User: What surface does this 86-residue minibinder cover on its target, a winged helix-turn-helix domain-containing protein from Polynucleobacter?

Target: MQSSLLNDAYLRFTQLLEALEASPSFPKLDHVEKKLLEFIVTHEKQGKPLLVGDVIYANDIGSPATLHRRIAYLEKQDLIRYGPDTDGRKKCIELTPKARDYWAKLSKCVIKAAGK

Starting binder: DDEDLIIMIVIFLRAFKNVENGDDDEEEILKGAKKAKKAIKNIEKMLKKDSDKLSKEQKKTLKQLLKILKPIEKIFVEKLAKMLMQ

Predicted starting complex, target first:
Amino acid sequence: MQSSLLNDAYLRFTQLLEALEASPSFPKLDHVEKKLLEFIVTHEKQGKPLLVGDVIYANDIGSPATLHRRIAYLEKQDLIRYGPDTDGRKKCIELTPKARDYWAKLSKCVIKAAGK
Amino acid sequence: DDEDLIIMIVIFLRAFKNVENGDDDEEEILKGAKKAKKAIKNIEKMLKKDSDKLSKEQKKTLKQLLKILKPIEKIFVEKLAKMLMQ
């Protein structure tokens, strides 16, 4: 596209990302699932629990019903888990060690691409 | 912190790759331009205000990340301007 304007580091990143995503052990997520996980990782450290409702109703990337199903899929894939019940309050979303590894591997792609 | 910054860069670069592949819409291009601007500002702030707290290797990495981000921000801004002219 504008590849003549893009430096080698970006191109290395895209190659590393494609190889990582092709790996059998790397989670296979569609666009909506990736967006939800991006929202969760960027909002988890805001001093308060991240509620399922916070994720559903703060995102306009799908209907609430669609987003509920995709959050359930992320939980089934062990990328998120629900925190303890809090006296009838809504469930809290937490990233699992598997999701931490997912982000660590993606972060390594950036660091490797930048390091050359 | 540094981990949060790298994750933001991952998110930005994946968004740009989707736009490059034709999986874009106007809202995603706007969000990408904002994310790029924020990431660049954060890196420049770290290099300027926290320079004494950064190792040589950390400074080298941050400078290389700027080299990746600045051309991409320009491309997002140009794409946004093009879409608004339509």

Reply: It covers a mostly helical surface, where target Y10, F13, W103, L106 and V110 form a hydrophobic patch bordered by charges. Binder helix 1 lies across it, helix 3 reaches target Y10 and A114, and helix 2 approaches target K35 and D60. All structures and binding effects here are computed, not measured. Each design mutates the parent, the best binder so far.

User: How does L13->F affect binding?

Reply: Negatively, most likely. Like leucine, the ring sits against target Y10 and F13, but binder K17 loses its salt bridge to target E18, and binder F16 leaves target L6. The extra bulk may displace its helix 1 neighbours.

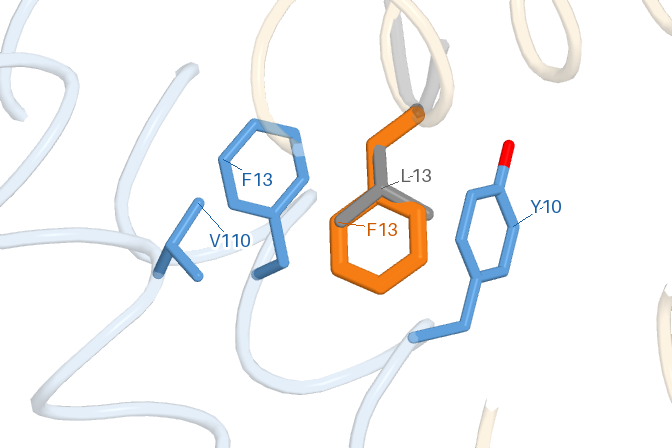
L13->F beside target Y10, F13 and V110, with the old side chain gray, the new one orange and target residues blue. Throughout, dashed lines are the polar contacts of just the one model drawn; only those that persist from model to model count as bonds in the text.

User: Does P71->Q weaken the interaction?

Reply: Yes, it is predicted to. This helix 3 proline only grazes target L5. Glutamine reaches target L6, but binder L13 and L65 lose their hydrophobic contacts with target Y10 and A114, respectively, apparently a poor exchange.

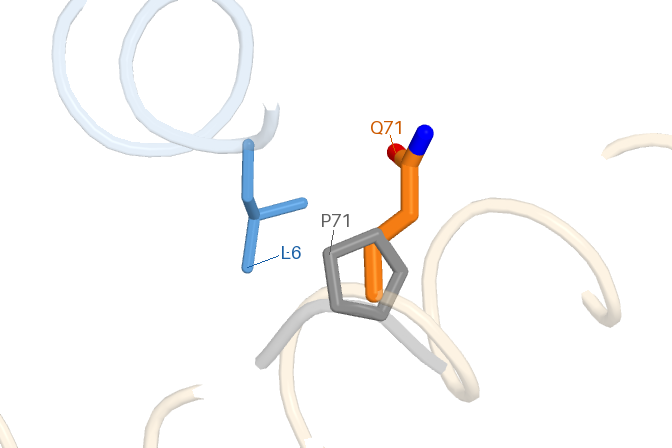
P71->Q near target L6, with the old binder laid onto the new pose.

User: Does K31->R loosen the binder's hold?

Reply: No, the modelled hold is about the same. The helix 2 lysine brushes target D60, while arginine lies near the similarly positive target K35. Neither makes a firm, favorable contact.

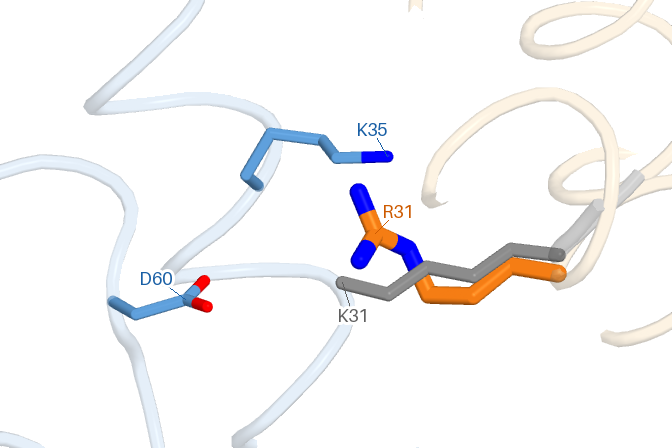
K31->R with target K35 and D60.

User: What is the impact of P71->F?

Reply: Negative, the prediction says. The ring meets target L6, but binder F16 loses that residue and binder L13 loses target Y10. As with glutamine, a new contact seems to cost established ones.

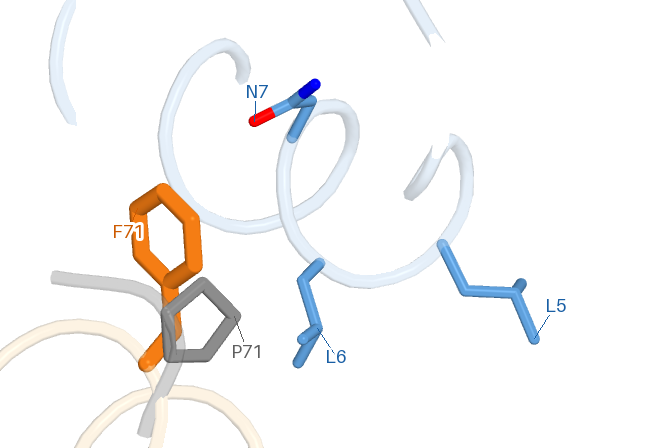
P71->F with target L5, L6 and N7.

User: Does L13->F + K60->R weaken the interaction?

Reply: Yes, the computed interaction is weaker. The ring adds target V110 to leucine's contacts, but binder K17 parts from target T14 and E18. Position 60, in helix 3, has no lasting contact either way. Phenylalanine is the likelier cause, since it also hurts alone.

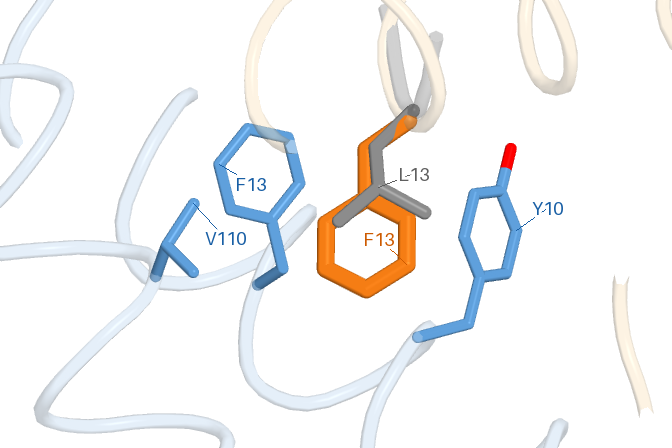
L13->F with target Y10, F13 and V110.

User: Does E20->F reduce the hold on the target?

Reply: Yes, the expected hold is reduced. This helix 1 glutamate hydrogen-bonds to target Y10. Phenylalanine cannot, and only skims target L6, so it probably gives up a polar bond for little burial.

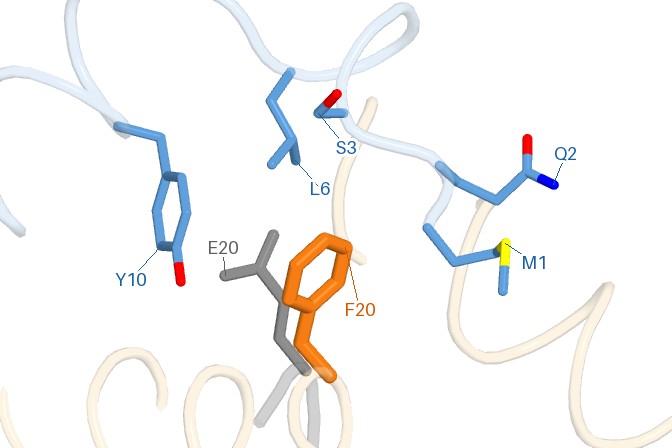
E20->F with target S3, L6 and Y10.

User: How would you describe the effect of F16->W + I68->L?

Reply: Negative, as modelled. In helix 1, tryptophan keeps target Y10 but loses target L6. In helix 3, leucine keeps target A9 but loses target Y10 and A114. Binder L13 also leaves that tyrosine, suggesting poorer packing around it, though neither mutation can be blamed individually.

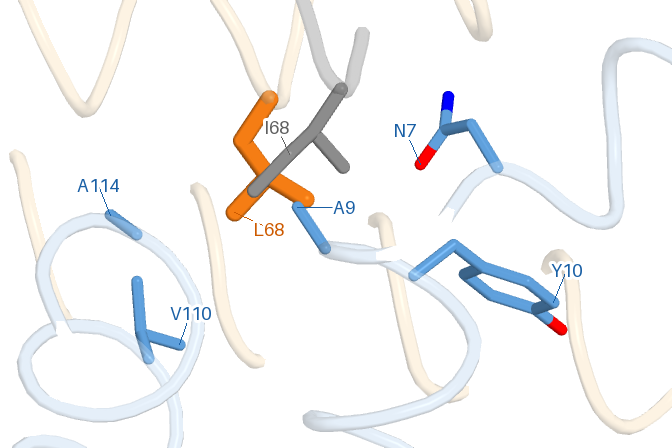
I68->L with target A9, Y10 and A114.

User: Is the interaction weaker with P71->W?

Reply: Yes, it is predicted to weaken. Despite its size, tryptophan only grazes target S4 and L5. Binder L65 gains target V110, but binder K67 loses a backbone hydrogen bond with target N7, and binder F16 and I72 lose contacts too. Proline may help set the local shape of helix 3.

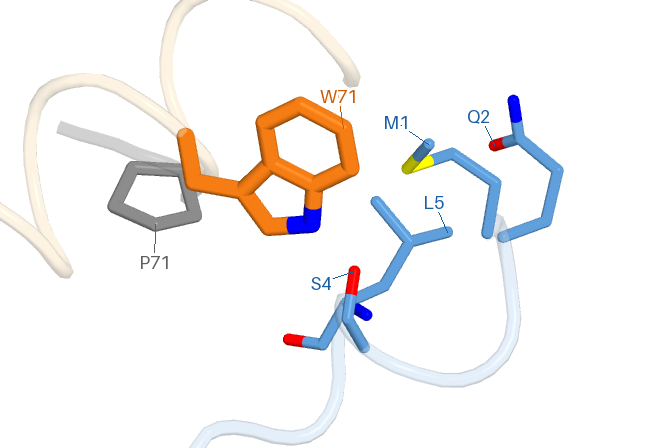
P71->W with target S4 and L5.

User: Does I6->Y + K35->L loosen the hold?

Reply: No, the predicted hold becomes firmer, and this design is the new parent. In helix 1, tyrosine rests on target S107, V110 and I111 as isoleucine does, perhaps covering them more fully. Binder position 35 has no lasting target contact, though leucine could stabilize helix 2. Either mutation may be responsible. The gain comes despite binder K17 losing its bridge to target E18, so that bridge alone does not decide outcomes.

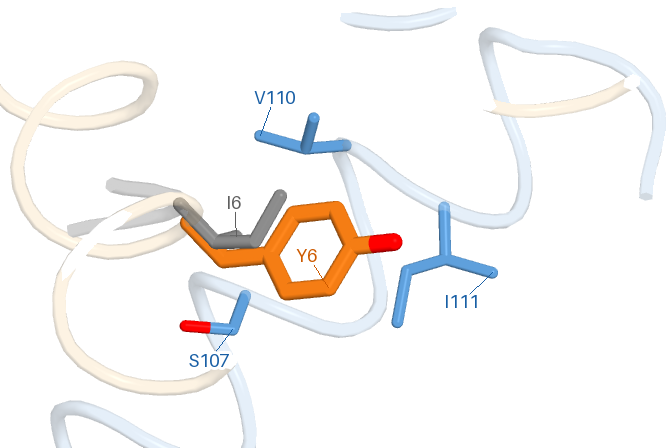
I6->Y with target S107, V110 and I111.

User: What does Y6->H + L65->A do to binding?

Reply: The computed effect is strongly negative. In the parent, binder Y6 covers target S107, V110 and I111, and binder L65 meets target A114. The mutant cannot be placed reliably, so its contacts are unknown. Shrinking both side chains, with a more polar ring at position 6, plausibly removes too much hydrophobic surface.

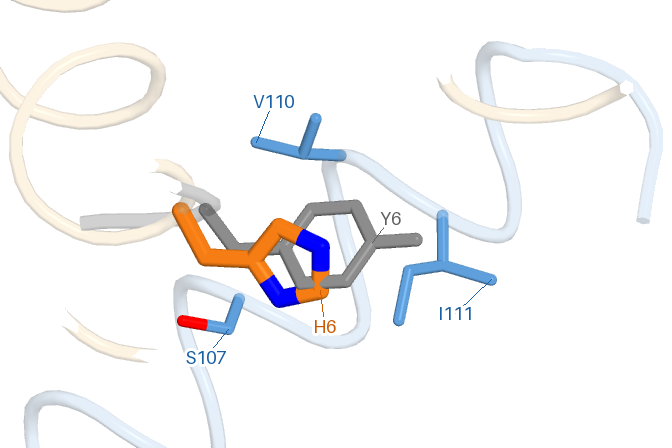
Y6->H with target S107, V110 and I111.

User: Does E27->K weaken the interaction?

Reply: No, the modelled interaction is essentially unaffected. In helix 2, lysine turns a like-charge encounter with target D60 into a salt bridge. Water may screen this pairing enough that it adds little. The parent stays.

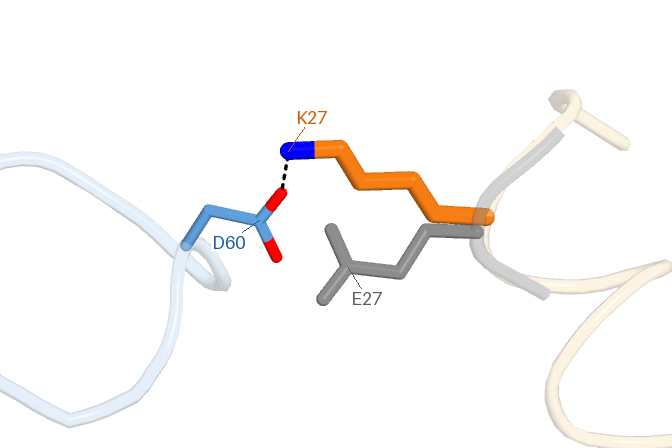
E27->K with target D60.

User: Does E78->D reduce the binder's grip?

Reply: No, the expected grip is much the same. Neither acid, late in helix 3, keeps in contact with the target, so shortening the side chain probably matters little.

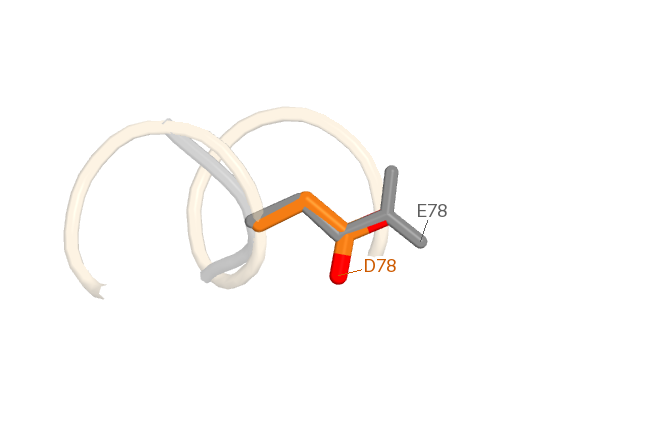
E78->D, with no target residue close enough to draw.

User: How does I72->A affect binding?

Reply: Positively, by prediction, and the mutation is carried forward. Isoleucine in helix 3 leans on target Y10, whereas alanine has no lasting contact. However, binder K17 regains its bridge to target E18, binder E20 hydrogen-bonds to target S3, and binder Q64 meets target A9, although binder I68 leaves target A114. Less bulk may let the surrounding residues settle better.

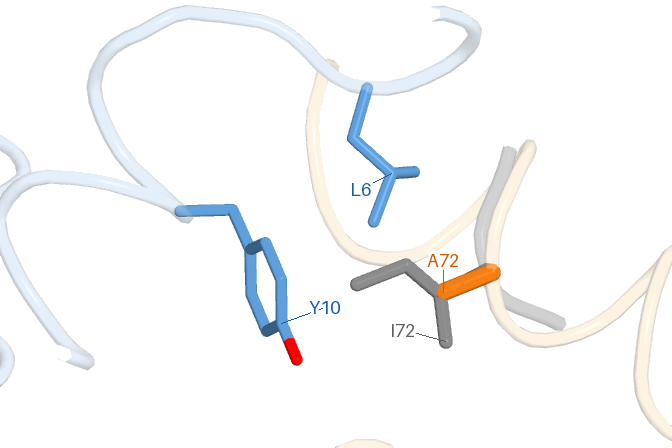
I72->A with target L6 and Y10.

User: Does P71->Q weaken the interaction in this parent?

Reply: Yes, the predicted interaction is far weaker. Both residues merely brush target L5, but the binder shifts. Its I75 gains target L5, while its E20 loses target S3 and its I68 loses target Y10. This again suggests that proline matters through backbone shape.

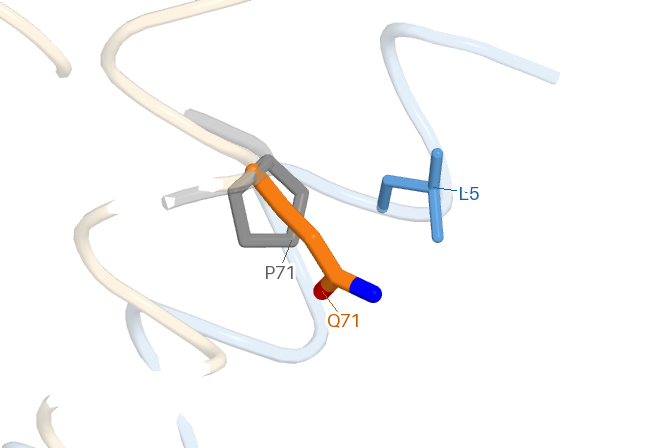
P71->Q near target L5, with the old binder laid onto the new pose.

User: Does E27->K loosen this parent's hold?

Reply: No, the computed hold hardly changes. A salt bridge again replaces the repulsion with target D60 without evident benefit, so the mutation is not kept.

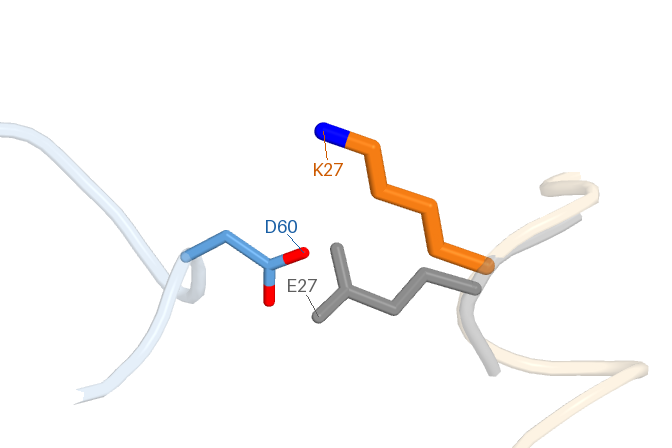
E27->K beside target D60.

User: What is the impact of Q64->R?

Reply: Negligible, as modelled. The helix 3 glutamine lies against target A9 and A114. Arginine drops the former and hydrogen-bonds to the backbone of target A114 and G115, but approaches the positive target R12. These effects may cancel.

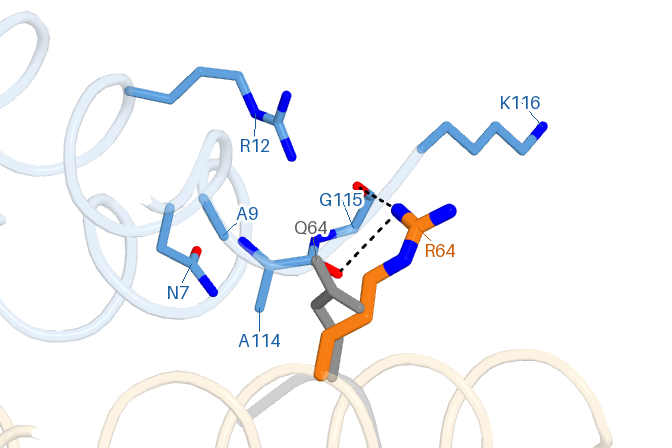
Q64->R with target A9, R12, A114 and G115.

User: Does L13->F weaken the interaction in the current parent?

Reply: Yes, weaker binding is predicted. The ring keeps target F13 but trades target Y10 for V110, and the pose moves. Binder R14 loses target L17, and binder K17 loses target T14 and E18. Leucine appears to fit this spot better.

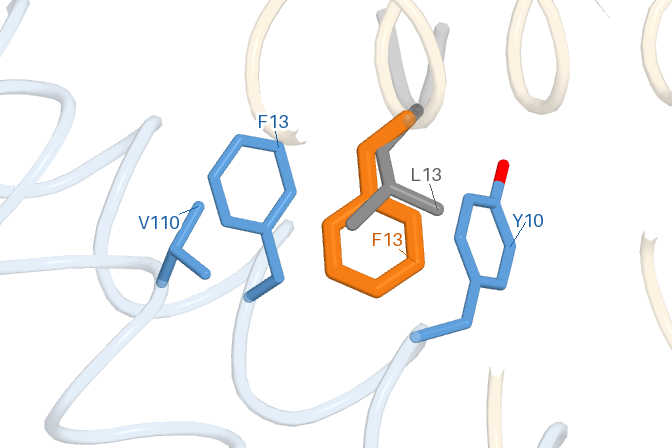
L13->F among target Y10, F13 and V110.

User: Which design is best overall?

Reply: The one carrying I6->Y + K35->L + I72->A. It has a confidently modelled interface and is predicted to bind far better than the starting binder.

Its sequence: DDEDLYIMIVIFLRAFKNVENGDDDEEEILKGAKLAKKAIKNIEKMLKKDSDKLSKEQKKTLKQLLKILKPAEKIFVEKLAKMLMQ

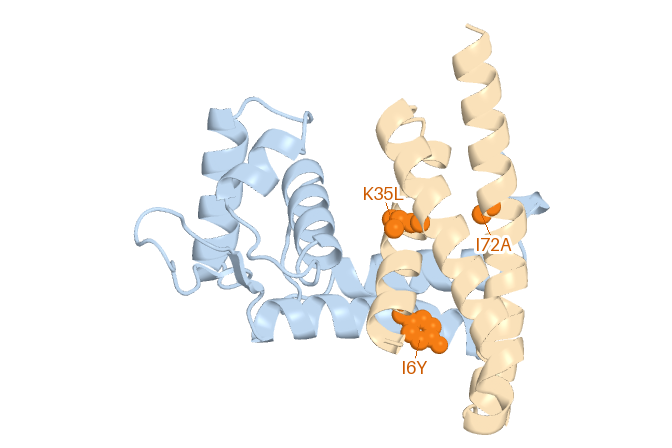
The final complex, with the target pale blue, the binder pale orange and the mutated side chains as orange spheres.

User: What does this target want from a binder?

Reply: The predictions favor a hydrophobic face on helix 1: binder Y6 and I9 against target V110, binder I7 and I11 against target W103, binder V10 against target L106, and binder L13 and F16 against target Y10. Binder L65 and I68 extend that face from helix 3. Around it, binder D4, R14 and K17 pair with the opposite charges of target K45, E38 and E18, and binder E20 hydrogen-bonds to target S3 and Y10.

In the binder, they also favor tyrosine at 6 together with leucine at 35, proline at 71 and a small alanine at 72. Charge changes at 27 and 64 bring no clear predicted gain. The changes to avoid are phenylalanine at 13 or 20, glutamine or large aromatics at 71, and the pairs F16->W + I68->L and Y6->H + L65->A.